Side-chain replacements in a nanobody against a Bacteroidota outer membrane protein

The target is an outer membrane protein beta-barrel domain-containing protein from Bacteroidota.

Target sequence: MKKFNYTLTIALIAMFSINVSAQTETKLGGFLAYGTEIENLGIGVNAEFPIADNFTISPALIYYLPKDESGINISWFEVNANANYYFLAEDNIDVYGIAGLNYSSVKVDYDDAFGGFGGSYSASDGRIGLNIGGGANFNLSGNITPFAELKYVVIDGGQLVIAGGVKFNI

Starting nanobody, numbered sequentially rather than by an antibody scheme: QWQLVESGGGLVQAGGSLRLSCTASGFTSPILFEGWYRQTAGNEREWVAFIDSHDSTAYADSVKGRFTISRDNAKNTVYLQMNSLKPEDTAVYYCAAVLVSKAELSWGQGTPVTVSS

The predicted pose of the binder on its target:
């Protein structure tokens, strides 16, 4: 057995052994995101479903603001399926790691490019990649939980995505 | 570092032909589509022709039937064949591309084309 495998296994077991009970409720959230490679802001929604102690599944959608440039409209979006592992729970803050799948797509539309005869042109392409990152929930009294996330999308031409918003218990 | 490099511009008589080339290098993500724009002094760049990753093409009305865009994937190069050139086609021609990983056009440096009467 490789020594690296034992070290990783022991670290994972130690994290589970902390018995952190950070997330027991389903949450819905809205957030702003910034994609560092596309250099643009996005609007996102997520959900967070507890599945085991300290583990949640968090689907998310991000739609980045479309950009009109030189007669074309460019838009970008993500569909995310993340697992969040909560390794720190404090009175004020819960901290989690993120691992997941990412579907990223870019779309180009150009109605005026076809000579103004009312034709339309659309090209799009999508890629699958991996998410790795971390986040924090800032515990307030009540039903609203501000949060921040930082993730790296492992994909050809990958990027760092910074996000912040609020989650609501439901 | 990615780049787009245009070549093939120059001086030509009206009625003549030129072929512009745009070679792409250094890209780490697929190109969704590529095309050509042109710009005259004091004006904004105007669209000329596009080709997408599925070889669908589109042309501005002012060049339809005279210009043809094509691609050679082995050379990572897009061509603009310009036939029946008119003095009005005089401009700096720019190659442009959209990458799957970005939400904006990427531009080449431009190649000047002059069509004399």
């Amino acid at each position: 057995m490789k020594k690296f495998n034992y070290t990783l296994t022991i670290a994972l077991i130690a994290m589970f052994s902390i018995n952190v009970s950070a997330q027991t409720e389903t949450k819905l959230g809205g957030f702003l995101a910034y994609g560092t490679e596309i250099e643009n802001l996005g609007i996102g929604v997520n959900a967070e479903f507890p599945i085991a102690d300290n583990f949640t599944i968090s689907p998310a959608l991000i739609y980045y603001l479309p950009k009109d440039e030189s007669g074309i409209n460019i838009s970008w979006f993500e569909v995310n399926a993340n697992a969040n592992y909560y390794f720190l729970a404090e009175d004020n803050i819960d901290v989690y790691g993120i691992a997941g799948l990412n579907y990223s797509s870019v779309k180009v539309d150009y109605d005026d490019a076809f000579g103004g005869f009312g034709g339309s042109y659309s090209a799009s392409d999508g890629r699958i990649g991996l998410n790795i990152g971390g986040g924090a929930n800032f515990n307030l009294s009540g039903n609203i939980t501000p949060f921040a996330e930082l993730k790296y999308v492992v994909i050809d031409g990958g990027q760092l995505v910074i996000a912040g918003g609020v989650k609501f218990n439901i | 570092q990615w780049q787009l490099v245009e070549s093939g511009g120059g001086l030509v008589q009206a009625g003549g032909s030129l072929r512009l080339s745009c070679t792409a290098s250094g890209f780490t993500s697929p190109i969704l589509f590529e095309g050509w724009y042109r710009q005259t002094a004091g004006n904004e760049r105007e669209w000329v022709a596009f080709i997408d990753s599925h070889d669908s093409t589109a042309y501005a009305d002012s060049v339809k039937g005279r210009f043809t865009i094509s691609r050679d994937n082995a050379k990572n190069t897009v061509y603009l064949q310009m036939n029946s050139l008119k003095p009005e086609d005089t401009a700096v021609y720019y190659c442009a591309a959209v990458l799957v990983s970005k939400a904006e056009l990427s531009w080449g440096q431009g190649t000047p084309v002059t069509v004399s009467s």

All structures and binding effects described here are computed predictions, not measurements.

Trial 1 takes the starting nanobody as the reference and puts glutamate in place of Ser29, tyrosine in place of Asp52, asparagine in place of Ser101 and aspartate in place of Glu104. Ser29 rests on target Asp156, while Asp52 hydrogen-bonds to target Tyr121 and touches Ala123. Ser101 only grazes the target, and Glu104 lies near target Glu39. Predicted affinity falls, and the reference stays. No reliable bound arrangement emerges, so the loss cannot be traced to one replacement.

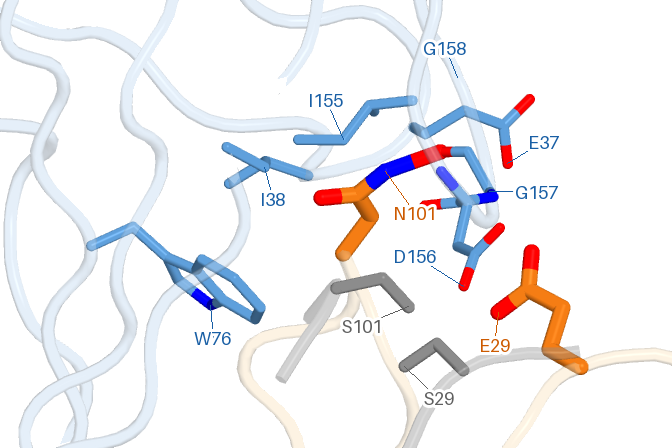
Binder replacements Ser101Asn and Ser29Glu near target Glu37, Trp76 and Asp156, with old side chains gray, new ones orange and target residues blue. These views use one predicted model apiece and draw its polar contacts as dashes; the text goes by what most predictions agree on, which may be fewer bonds.

Trial 2 puts tyrosine in place of Leu105, a CDR3 residue that lies against target Glu69 and Ile72 and hydrogen-bonds to Glu69 through its backbone. The calculation disfavors the replacement, which is dropped. The binder's placement becomes uncertain; possibly a rigid aromatic ring fits poorly in a space that suits leucine.

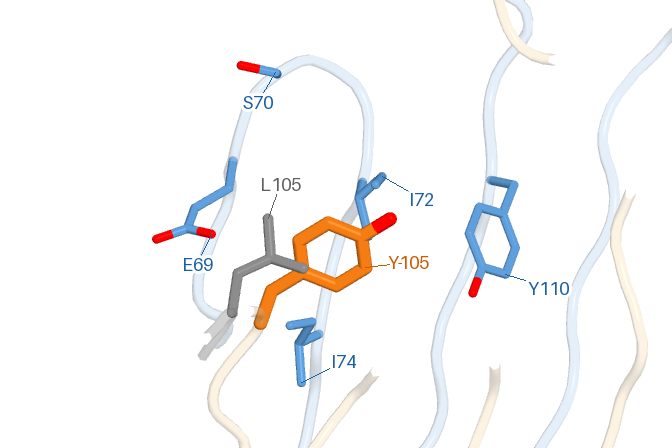
Binder Leu105Tyr beside target Glu69, Ser70 and Ile72.

Trial 3 tests isoleucine in place of Val100, which reaches from CDR3 to target Val106, Asp125 and Arg127. Predicted affinity is about unchanged, and valine stays. The binder shifts, with isoleucine meeting target Trp76 and Arg127. Binder Phe33 takes over from Leu32 against target Ala123 and Ser124, binder Pro30 reaches target Asp156, and binder Lys102 loses its salt bridge to target Glu37. Gains and losses appear to cancel.

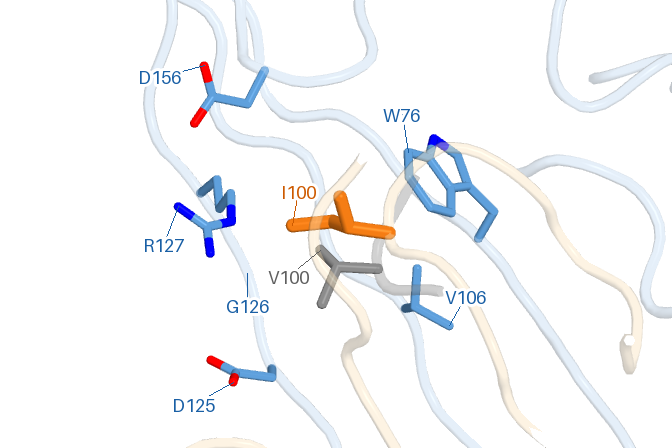
Binder Val100Ile among target Trp76, Val106, Asp125 and Arg127.

Trial 4 introduces lysine in place of Leu105, the binder residue against target Glu69 and Ile72. The predicted effect is negative, so leucine remains. The complex is too uncertain to show new contacts. Lysine might seem a partner for the glutamate, but this result and the tyrosine result suggest that a snug aliphatic fit matters more.

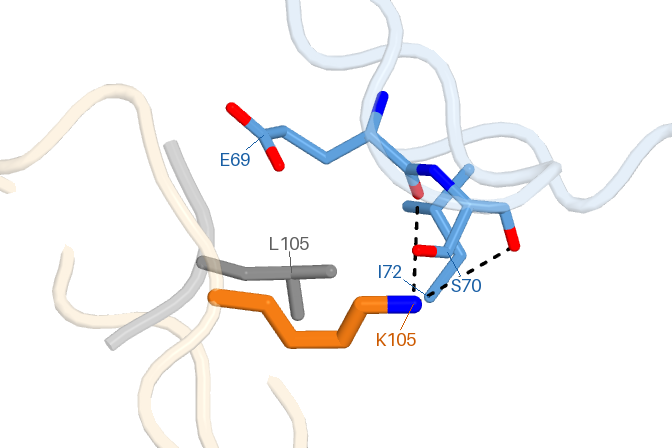
Binder Leu105Lys with target Glu69, Ser70 and Ile72.

Trial 5 has tryptophan in place of Glu104, a CDR3 acid close to the similarly charged target Glu39. The calculation shows no clear preference, and the reference is unchanged. Tryptophan merely brushes target Glu37, Glu69 and Ile74. It probably buries little surface, and the repulsion it removes may be minor.

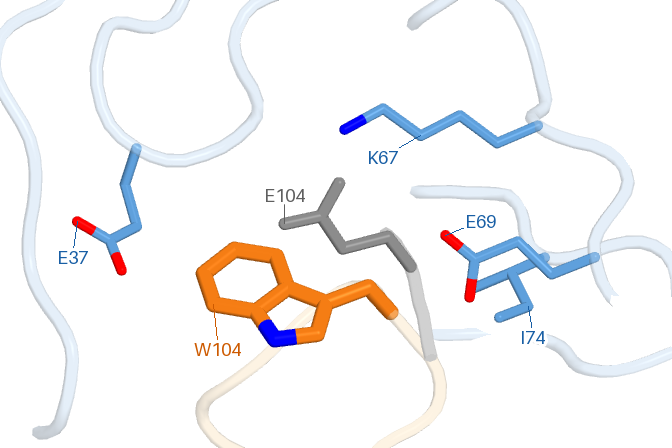
Binder Glu104Trp near target Glu37, Lys67, Glu69 and Ile74.

Trial 6 puts aspartate in place of Thr28, a CDR1 residue in faint contact with target Asp156 and Gly157. The predicted effect is roughly neutral, and the replacement is not kept. Binder Ala103 gains contact with target Trp76, but the aspartate remains as peripheral as threonine, which may be why its charge matters little.

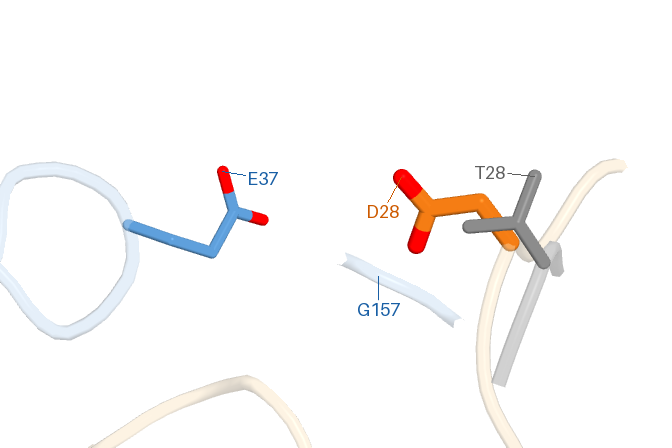
Binder Thr28Asp with target Glu37 and Gly157.

Trial 7 tests tryptophan in place of Phe33, whose ring extends from CDR1 onto target Ile72 and Val108. Predicted affinity rises, and this variant becomes the reference. Tryptophan keeps those contacts and adds packing and a hydrogen bond with target Tyr110. The larger ring likely covers this hydrophobic patch more fully, while its NH supplies a donor that phenylalanine lacks.

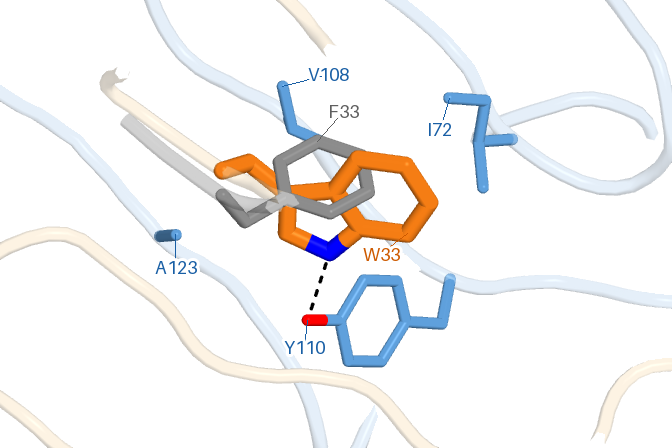
Binder Phe33Trp with target Ile72, Val108 and Tyr110.

Trial 8 introduces glycine in place of Asp52, a CDR2 residue that touches target Ala123 in the current reference. The replacement is disfavored by the calculation and set aside. Glycine scarcely reaches target Tyr121. Binder Trp33 loses its packing and hydrogen bond with target Tyr110, which binder Trp47 now meets, and binder Lys102 loses its packing on target Glu37. Aspartate may help hold the surrounding interface in position.

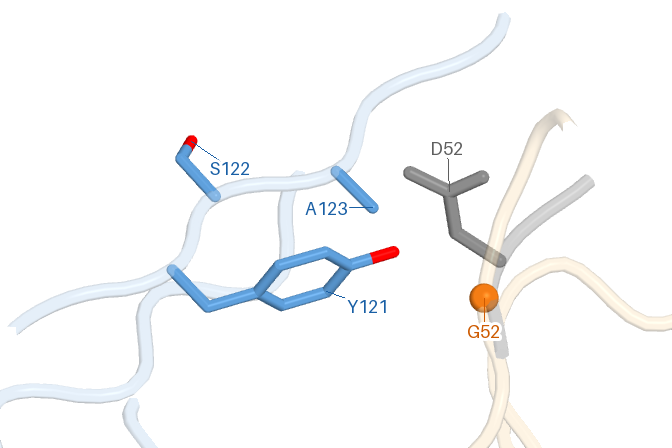
Binder Asp52Gly beside target Tyr121, Ser122 and Ala123.

Trial 9 combines methionine in place of Trp33, histidine in place of Ser53, isoleucine in place of Glu104 and valine in place of Leu105. Trp33 covers target Ile72, Val108 and Tyr110, Leu105 meets target Glu69 and Ile72, and the other two hardly engage the target. Predicted affinity falls sharply, and none is kept. There is no dependable model of the complex. Shrinking both side chains around target Ile72 is a plausible cause, though the trial isolates neither.

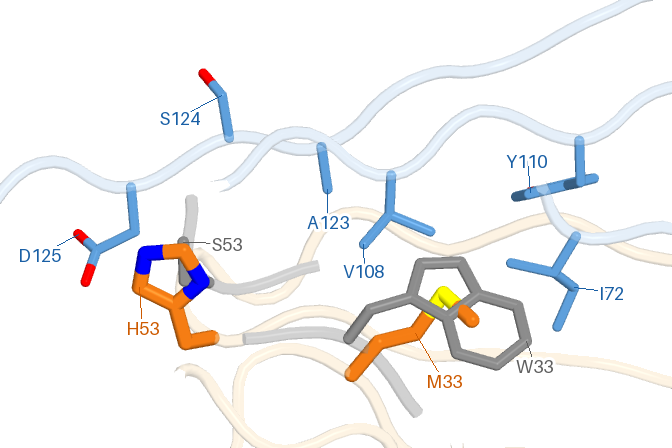
Binder Trp33Met and Ser53His near target Ile72, Val108, Tyr110 and Asp125.

Trial 10 puts lysine in place of Ser53, a CDR2 residue just within reach of target Asp125. The predicted effect is positive, and lysine joins Trp33 in the reference. It lies against Asp125 and forms a salt bridge with it, so length and complementary charge likely explain the gain. Binder Leu32 loses contact with that aspartate. Elsewhere, binder Phe50 and Asp52 gain packing with target Phe114 and Tyr121, respectively, and binder Glu104 pairs with target Lys67.

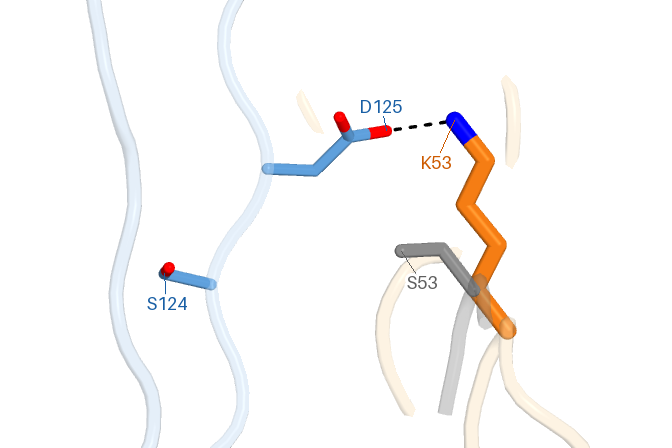
Binder Ser53Lys beside target Ser124 and Asp125.

Trial 11 combines aspartate in place of Thr28, tyrosine in place of Ser56, arginine in place of Lys102 and proline in place of Ala103. Ala103 sits on target Ile38 and Trp76, while the others make only glancing contact, Ser56 with target Tyr121. The calculation favors the set, and all four enter the reference. In CDR2, Tyr56 now lies against target Phe117 and Tyr121. Pro103 keeps alanine's partners, and Asp28 and Arg102 stay marginal. Binder Phe50 loses target Phe114, and binder Glu104 loses its salt bridge. Added aromatic packing and a stiffer CDR3 could both contribute, but their effects cannot be separated.

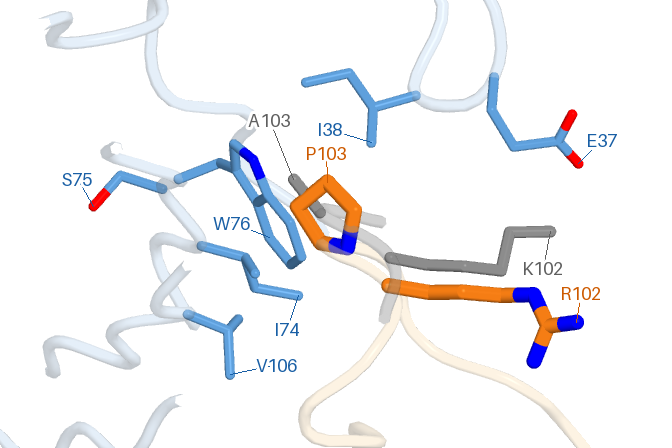
Binder Ala103Pro and Lys102Arg near target Ile38, Trp76 and Val106.

Trial 12 tests tyrosine in place of Ser29, leucine in place of Asp52, leucine in place of Ala58 and histidine in place of Val100. Ser29 skims target Arg127, Asp52 hydrogen-bonds to target Tyr121, Ala58 touches target Phe117, and Val100 rests on target Val106 and Asp125 through Arg127. The predicted effect is strongly negative, and the reference stands. The binder cannot be placed reliably. Added bulk or the loss of aspartate's hydrogen bond could be responsible.

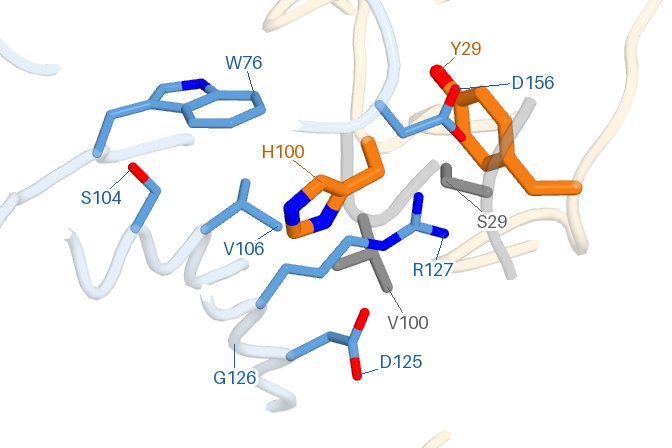
Binder Val100His and Ser29Tyr near target Val106, Asp125, Arg127 and Asp156.

Trial 13 has only tyrosine in place of Asp52, which both touches and hydrogen-bonds to target Tyr121. Predicted affinity falls steeply, so aspartate stays. No trustworthy structure shows the new contacts. Since glycine is also disfavored, as are the combinations carrying leucine or tyrosine here, the position seems to need a compact polar side chain.

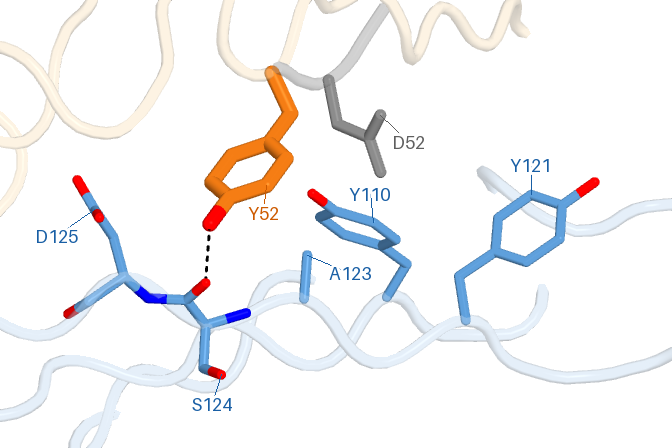
Binder Asp52Tyr among target Tyr110, Tyr121 and Ala123.

Trial 14 puts arginine in place of His54, a CDR2 residue with no lasting target contact. Predicted affinity rises, and arginine is carried into the reference. It hydrogen-bonds to the backbone of target Ser122, probably because its long side chain brings a donor within reach of the strand. Binder Ser29 also settles against target Arg127, and binder Phe50 exchanges target Tyr110 for Phe114.

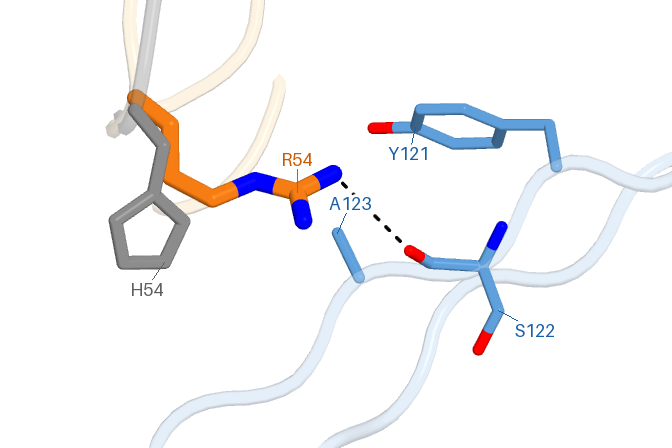
Binder His54Arg beside target Tyr121, Ser122 and Ala123.

Trial 15 introduces valine in place of Phe50, a CDR2 residue nestled among target Phe114, Phe117 and Tyr121. The calculation disfavors it, and phenylalanine is retained. Valine only grazes target Tyr110. Binder Trp33 trades target Tyr121 for Tyr110, binder Arg54 loses its hydrogen bond, and binder Tyr56 leaves target Phe117, although binder Val100 regains target Val106. The phenyl ring appears to support its neighbors' contacts as well as its own.

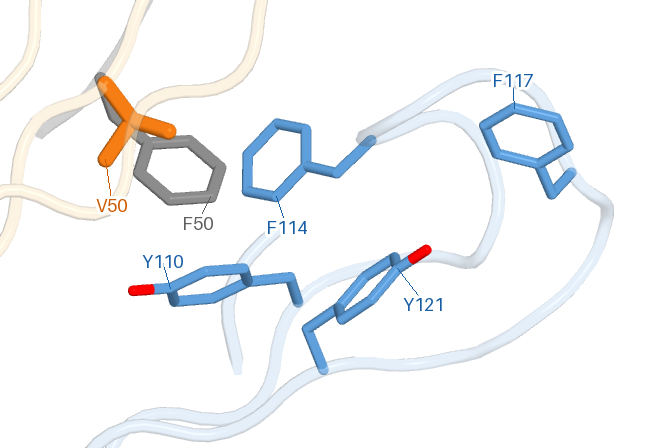
Binder Phe50Val with target Tyr110, Phe114, Phe117 and Tyr121.

The best design overall is the reference from trial 14, which the calculation strongly favors over the start. It differs by Asp28, Trp33, Lys53, Arg54, Tyr56, Arg102 and Pro103, and its interface is modelled with confidence.

Final nanobody sequence: QWQLVESGGGLVQAGGSLRLSCTASGFDSPILWEGWYRQTAGNEREWVAFIDKRDYTAYADSVKGRFTISRDNAKNTVYLQMNSLKPEDTAVYYCAAVLVSRPELSWGQGTPVTVSS

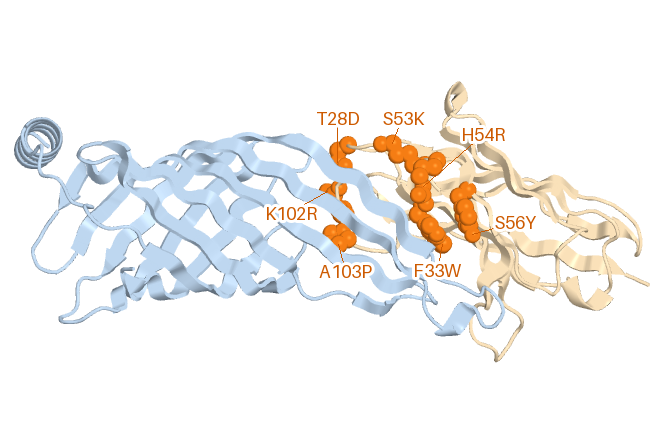
The whole final complex, with the target pale blue, the binder pale orange and side chains that differ from the start as orange spheres.

Against this target, the predictions favor large aromatic side chains over the hydrophobic surface: binder Trp33 on target Ile72, Val108 and Tyr121, and binder Phe50 among target Phe114, Phe117 and Tyr121. Binder Tyr56 extends this cluster and binder Pro103 covers target Ile38 and Trp76, though both are tested only within a group. CDR2 is best served by a short acid at 52 for target Tyr121, a lysine at 53 for target Asp125, and a long hydrogen-bond donor at 54 for the backbone of target Ser122. In CDR3, leucine is preferred at 105 against target Glu69 and Ile72, while 100 accepts valine or isoleucine. Framework Tyr37 and Trp107 meet target Ser70, and framework Trp47 meets target Phe114, but none of these is varied.

The predictions argue against valine at binder position 50, glycine or tyrosine at 52, and tyrosine or lysine at 105. They are largely indifferent to the single replacements at 28 and 104, where the new side chains hardly reach the target.